Shaping a minibinder for interleukin-36 gamma

The target is human interleukin-36 gamma, an inflammatory cytokine of the interleukin-1 family. The site of interest is a surface of beta strands and adjoining loops, where polar and charged side chains mingle with hydrophobic ones.

Target sequence: SMCKPITGTINDLNQQVWTLQGQNLVAVPRSDSVTPVTVAVITCKYPEALEQGRGDPIYLGIQNPEMCLYCEKVGEQPTLQLKEQKIMDLYGQPEPVKPFLFYRAKTGRTSTLESVAFPDWFIASSKRDQPIILTSELGKSYNTAFELNIND

The binder is a helical protein of 75 residues, with this starting sequence: QRPLSPKQLIAYNAQVFLAILKQKYSWDKIRDTIKNAKDPGLKAEFERLYKEYLKTGDEEVLQALVDVFEKMAAQ

Modelled complex:
Amino acid sequence: SMCKPITGTINDLNQQVWTLQGQNLVAVPRSDSVTPVTVAVITCKYPEALEQGRGDPIYLGIQNPEMCLYCEKVGEQPTLQLKEQKIMDLYGQPEPVKPFLFYRAKTGRTSTLESVAFPDWFIASSKRDQPIILTSELGKSYNTAFELNIND
Amino acid sequence: QRPLSPKQLIAYNAQVFLAILKQKYSWDKIRDTIKNAKDPGLKAEFERLYKEYLKTGDEEVLQALVDVFEKMAAQ
């Protein structure tokens, strides 16, 4: 059958949505003047090549413009980055493209998004109007739980 | 809201610094400038200021760090 990504929006538990500001994903309060990014998700075809029990391995992107999220170190610090990259090109690779993969672990209506390339590092929103980050510490100050509002 | 832990602050400050640079430079330019710095004095100063900014979030350190980055990018 034809595979295509599932699309929708994403918010944290403080009702901040993701927006694209230049080259940065930024968490902002939901409002009439804010246009949330459309996120795109597709599950990696090769879960057996990855660690079991940490969640479903997904590629995660945004649309308009089409970009994918990935993790890369700057110095010793893992960081969350965007690349102009078609999500279906990653999906079509003959093996997992780990820097672009996240384990999606669902708990009720929320999910965490853990870097496959950097185990124990999670996508998080932080302060209002600040960049979406990677963090290794699941503290009370950061939002690592997200609702993925998928219309499919 | 509780204060950020030292590790959370480091993660936050790293992404803030990079977000500031992305207002002027592409990510490829930023990454290549940091990785391929050829002036050992500027590279050492960048590394010192980067570590200090990540730990402290000090705005004066941030300005100095951005200034050093711009010198590296101009070489």

Every structure and binding outcome described here is computed rather than measured. Each mutant is made from the best design so far and compared with it, and all changes are in the binder.

Q: What does R2P do in the binder's N-terminal loop?

A: The modelled interface stays about the same. Binder Arg2 hydrogen-bonds to target Ser141 through its backbone, and Pro2 keeps such a bond, which may be why the arginine side chain is dispensable. Elsewhere, binder Gln15 loses a hydrogen bond to the backbone of target Ile132. The change is not kept.

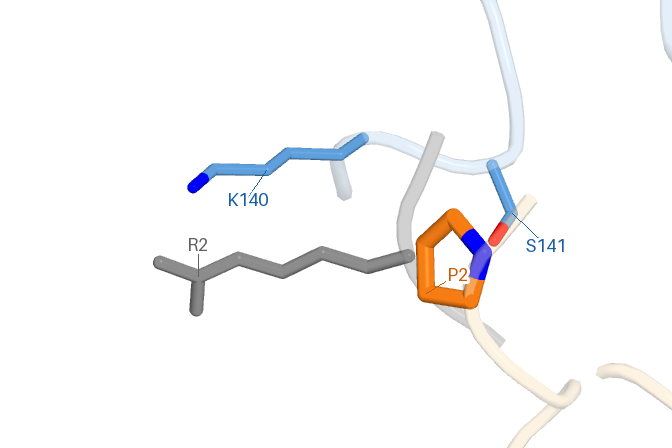
R2P beside target Lys140 and Ser141, with the old side chain in gray, the new one in orange and target residues in blue. Dashes in these pictures mark polar contacts in a single prediction; the description keeps to bonds found in a majority of the models.

Q: How does A11M, in the first helix, fare?

A: The modelled interface deteriorates sharply. Binder Ala11 only grazes target Gln77, Ile133, Leu134 and Thr135, and with methionine the binder cannot be placed reliably. The helix probably lies so close to these strands that a methyl group fits where a long side chain does not. Alanine stays.

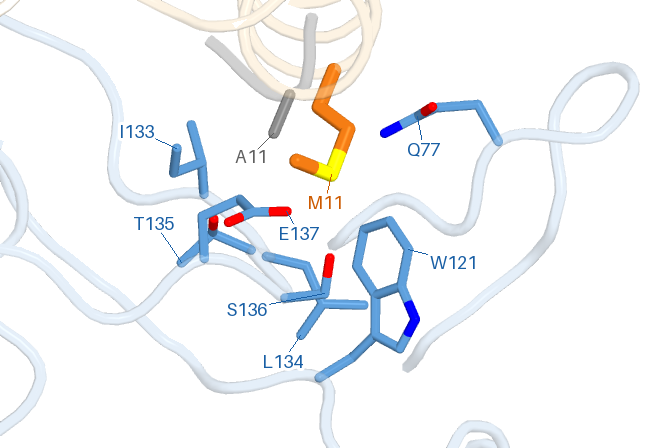
A11M among target Gln77, Trp121 and Ile133 through Glu137.

Q: What follows from R31W in the second helix?

A: The modelled interface deteriorates. Binder Arg31 rests against target Glu72 and forms a salt bridge with it, whereas the mutant yields no trustworthy binding arrangement. Tryptophan is bulky and neutral, so the loss of charge pairing is a plausible cause. Arginine is retained.

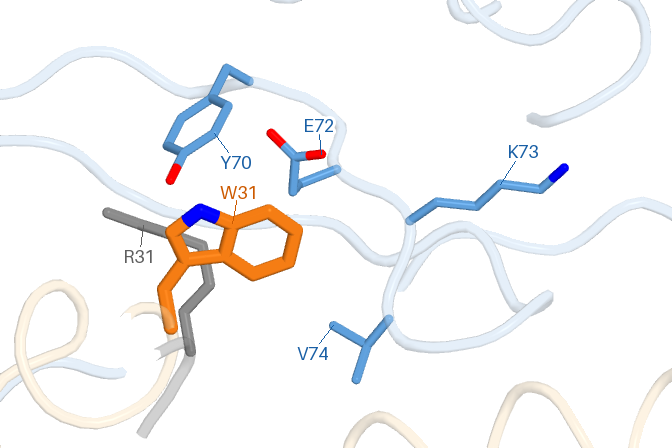
R31W near target Tyr70, Glu72, Lys73 and Val74.

Q: What happens with Q15W in the first helix?

A: There is a large deterioration in the modelled interface. Binder Gln15 lies against target Thr79 and Ile133 and hydrogen-bonds to the backbone of target Leu80 and Ile132. With tryptophan, the binder's position becomes uncertain. A slim amide can both donate and accept hydrogen bonds, and the large ring probably matches neither its reach nor its chemistry. The change is dropped.

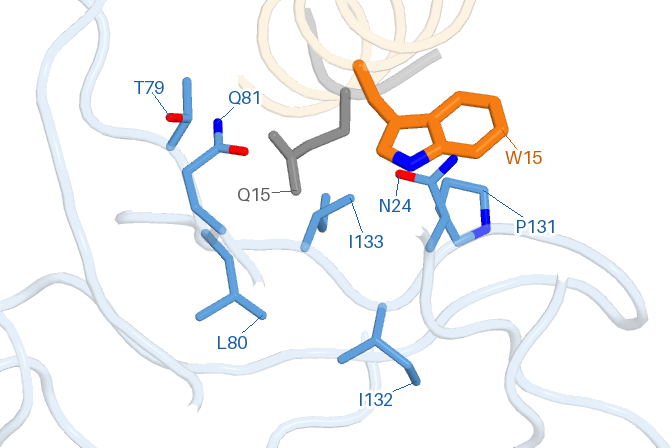
Q15W surrounded by target residues including Thr79, Leu80, Ile132 and Ile133.

Q: What is the combined effect of P3L/Q8E/Y50F?

A: The modelled interface holds roughly steady. In the N-terminal loop, binder Pro3 brushes target Ser141, while Leu3 finds no lasting partner. In the first helix, binder Glu8 lies against target Glu137 and Tyr142 as Gln8 does. It also reaches target Lys140 and trades a hydrogen bond to Tyr142 for bonds to Ser141. In the third helix, binder Phe50 still touches target Val74 but lacks the hydroxyl that bonds to its backbone.

Hydrogen bonds from binder Ser5 to target Glu137 and from binder Tyr12 to target Gln130 also disappear. Gains and losses may cancel, and the starting sequence remains the best design so far.

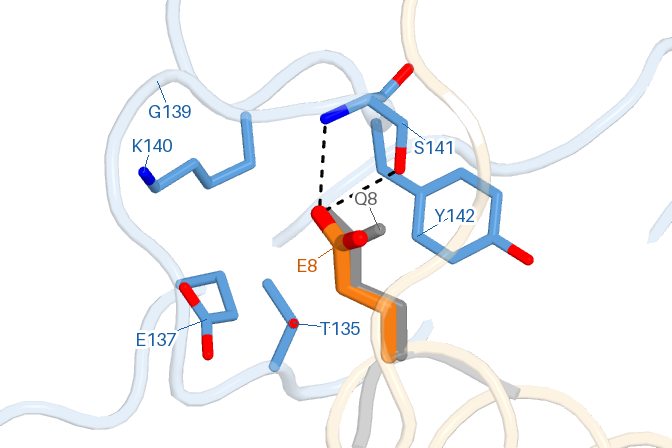
Q8E with target residues including Glu137, Lys140, Ser141 and Tyr142.

Q: How does the design respond to I34S in the second helix?

A: Its modelled interface deteriorates severely. Binder Ile34 makes only glancing contact with target Val74, yet the serine mutant has no dependable placement. So light a contact hardly explains the result. Isoleucine may help hold the binder's helices together, a job poorly suited to a small polar residue. Ile34 stays.

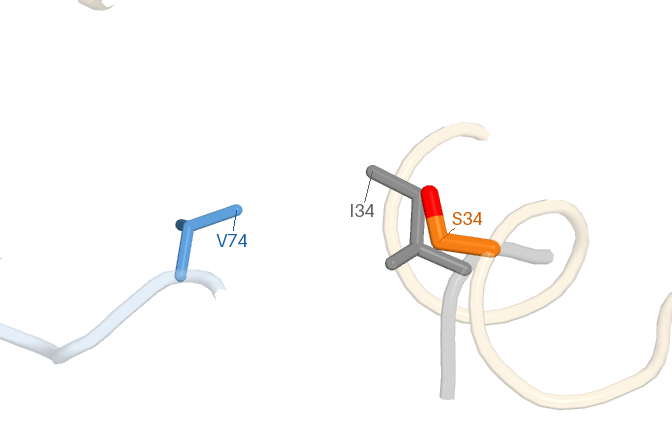
I34S next to target Val74.

Q: What comes of Q8K in the first helix?

A: The modelled interface improves. Like glutamine, binder Lys8 contacts target Glu137 and hydrogen-bonds through its backbone to target Tyr142. Packing against Tyr142 shifts from binder residues 4 and 8 to binder Tyr12. A positive charge may suit the acidic Glu137, although no salt bridge is predicted. This mutant becomes the best design so far.

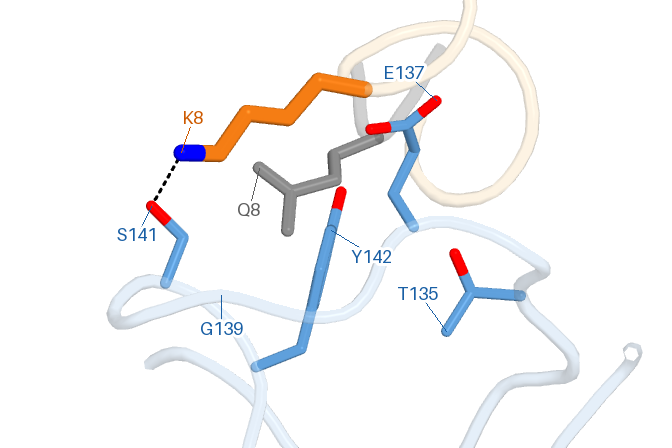
Q8K near target Thr135, Glu137, Gly139, Ser141 and Tyr142.

Q: What does Y50H do in the third helix?

A: It makes the modelled interface deteriorate greatly. Binder His50 still touches target Val74 but loses the hydrogen bond to its backbone. Bonds from binder Trp27 to target Glu72 and from the backbone of binder Ala19 to target Asn24 go too, despite new contacts around target Tyr142. Phenylalanine also lacks the Val74 bond and is tolerated in P3L/Q8E/Y50F, so histidine's smaller, more polar ring is the likelier problem. Tyrosine is kept.

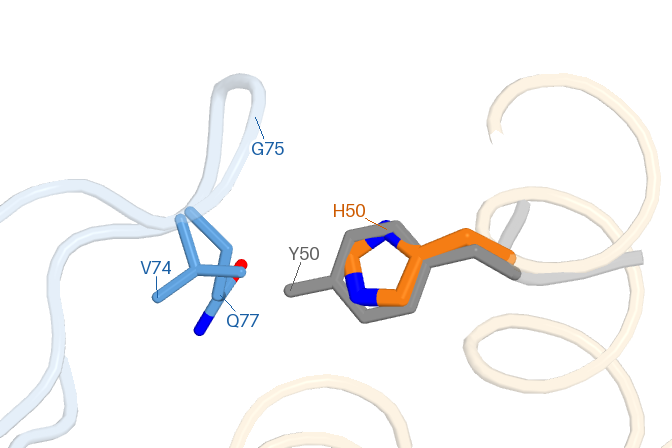
Y50H alongside target Val74, Gly75 and Gln77.

Q: How does K8Q/I10A/S26T compare?

A: The modelled interface improves greatly. Restored to glutamine, binder residue 8 leaves target Glu137 and Tyr142 for Lys140. Binder residue 10, in the first helix, skims target Gln77 both before and after, as binder loop residue 26 does target Gln23. Elsewhere, binder Arg2 gains a backbone hydrogen bond to target Ser141, while binder Leu4 and Lys7 settle against target Tyr142 and Trp121, respectively.

Only I10A/S26T now separates this mutant from the start, and neither change is tested alone. They may act through the binder's own shape, since alanine favors helices and threonine can cap the start of one. All three changes are carried forward.

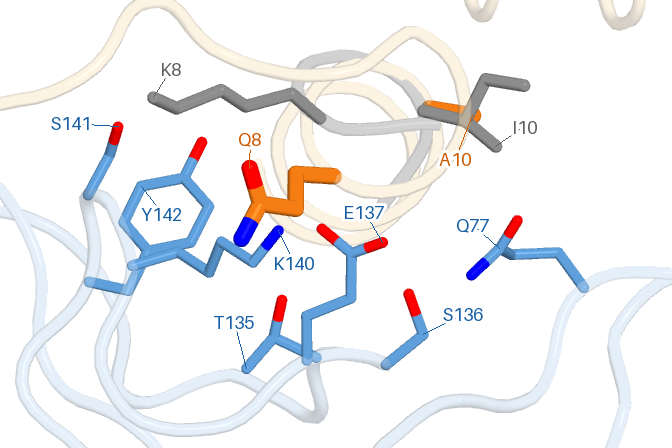
K8Q and I10A with target residues including Gln77, Glu137, Lys140 and Tyr142.

Q: What happens with Q8H?

A: The modelled interface is essentially unchanged. Binder Gln8 touches target Lys140, whereas His8 lies against target Thr135 and Glu137 and hydrogen-bonds to Thr135. Binder Ser5 gains a bond to Glu137, but the contacts just acquired by binder Arg2, Leu4 and Lys7 vanish. This looks like an even exchange, and glutamine stays.

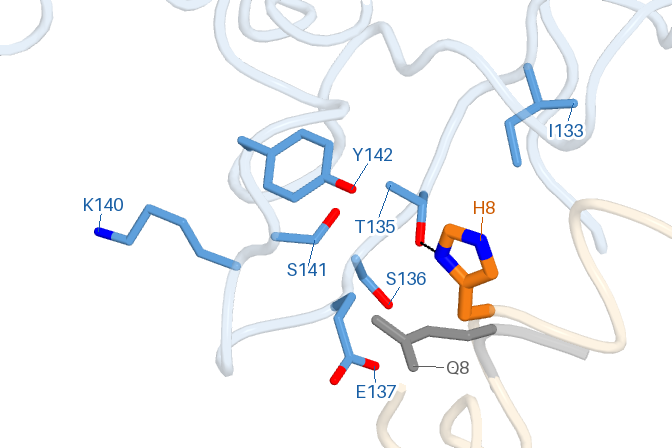
Q8H among target residues including Thr135, Glu137 and Lys140.

Q: What does R2P do in the design carrying I10A/S26T?

A: Here the modelled interface improves. Binder residue 2 again keeps its backbone hydrogen bond to target Ser141, and the backbone of binder Gln8 gains one to target Tyr142. Proline restricts backbone motion and may steady a useful loop shape. Because the same change is neutral in the starting design, that benefit appears to depend on the rest of the binder. Pro2 joins the best design so far.

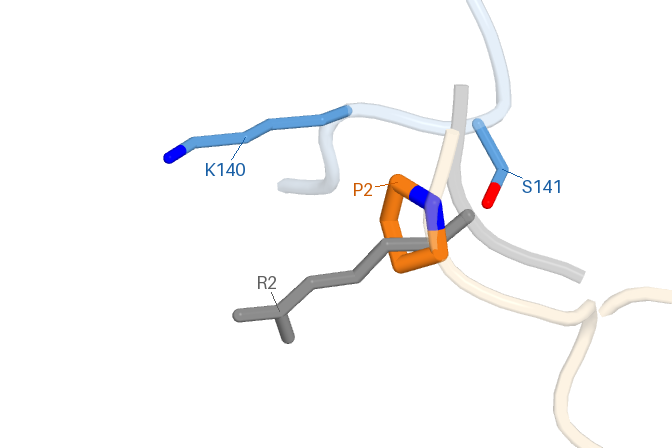
R2P next to target Lys140 and Ser141.

Q: What is the result of A14Y/Q15F/Y50F?

A: A steep deterioration of the modelled interface follows. Beforehand, binder Ala14 sits just within reach of target Gln77 and Thr79. Binder Gln15 fits against target Thr79, Leu80 and Ile133 and bonds to the Leu80 backbone, while binder Tyr50 bonds to the backbone of target Val74. The mutant gives no reliable complex to inspect. Two new rings may crowd the first helix, in keeping with Q15W, but no single change can be blamed. None is kept.

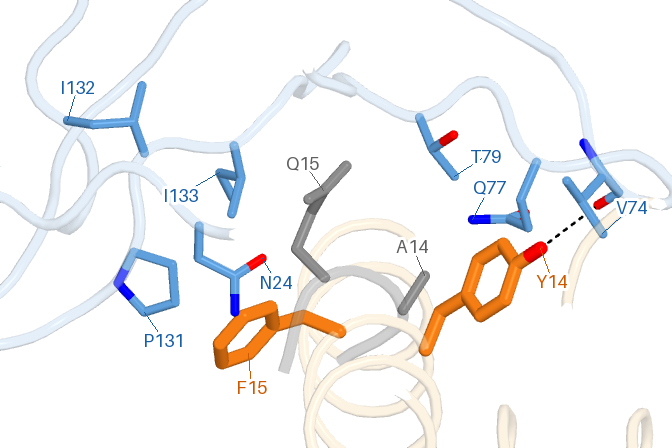
A14Y and Q15F with target residues including Gln77, Thr79 and Ile133.

Q: How does L4N fare in the N-terminal loop?

A: The modelled interface comes out about level. Binder Asn4 preserves leucine's contact with target Tyr142 and adds hydrogen bonds to it and to target Ser141. Meanwhile, binder Gln8 loses its backbone bond to Tyr142. The new bonds may bring little because exposed polar groups can bond to water instead. The change is not adopted.

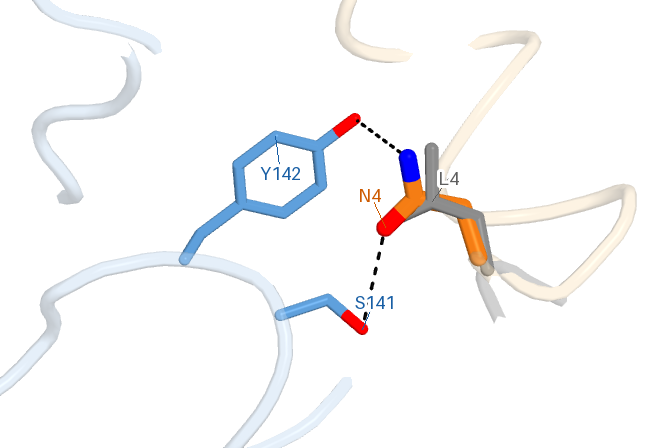
L4N beside target Ser141 and Tyr142.

Q: How does L4P fare at the same position?

A: The modelled interface improves slightly. Binder Pro4 rests against target Tyr142 as leucine does, and the backbone of binder Pro3 gains a hydrogen bond to target Ser141. Binder Gln8 gives up its backbone bond to Tyr142 but now touches target Ser136 and bonds to its backbone. A stiffer run of prolines may present the loop a little better. The change is kept.

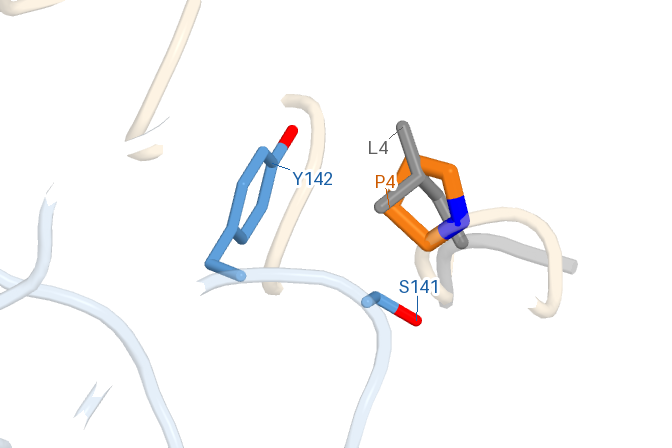
L4P beside target Ser141 and Tyr142.

The best design overall carries R2P/L4P/I10A/S26T, with glutamine back at position 8. Its modelled interface is greatly improved over the start and is predicted with confidence.

Final sequence: QPPPSPKQLAAYNAQVFLAILKQKYTWDKIRDTIKNAKDPGLKAEFERLYKEYLKTGDEEVLQALVDVFEKMAAQ

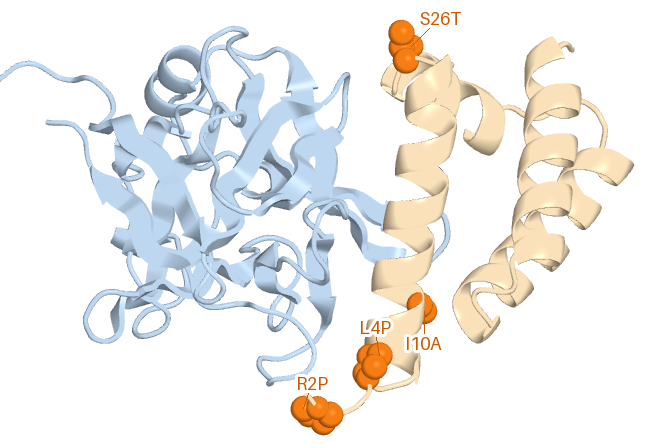
The whole final complex, with the target in pale blue, the binder in pale orange and the side chains that differ from the start as orange spheres.

For this target, the predictions favor a first helix that lies close to the strands. That means a small side chain at binder position 11, against target Trp121, and glutamine at 15 to reach the backbone of target Leu80. Alanine at 14 is the cautious choice. Binder Tyr12, Lys22 and Trp27 hydrogen-bond to target Gln130, Gln81 and the Tyr70 and Glu72 pair, respectively, although no mutant tests them.

Around target Glu72 and Val74, the predictions favor positively charged arginine at binder position 31, hydrophobic isoleucine at 34 and tyrosine at 50, where phenylalanine may be tolerated. Along target Lys140 to Tyr142, they favor a proline-rich binder loop that hydrogen-bonds through its backbone, in a design that also carries Ala10 and Thr26. Binder position 8 accepts several polar side chains. The changes predicted to harm binding, and so best avoided, are added bulk at 11 or 15, tryptophan in place of the charge at 31, serine at 34 and histidine at 50.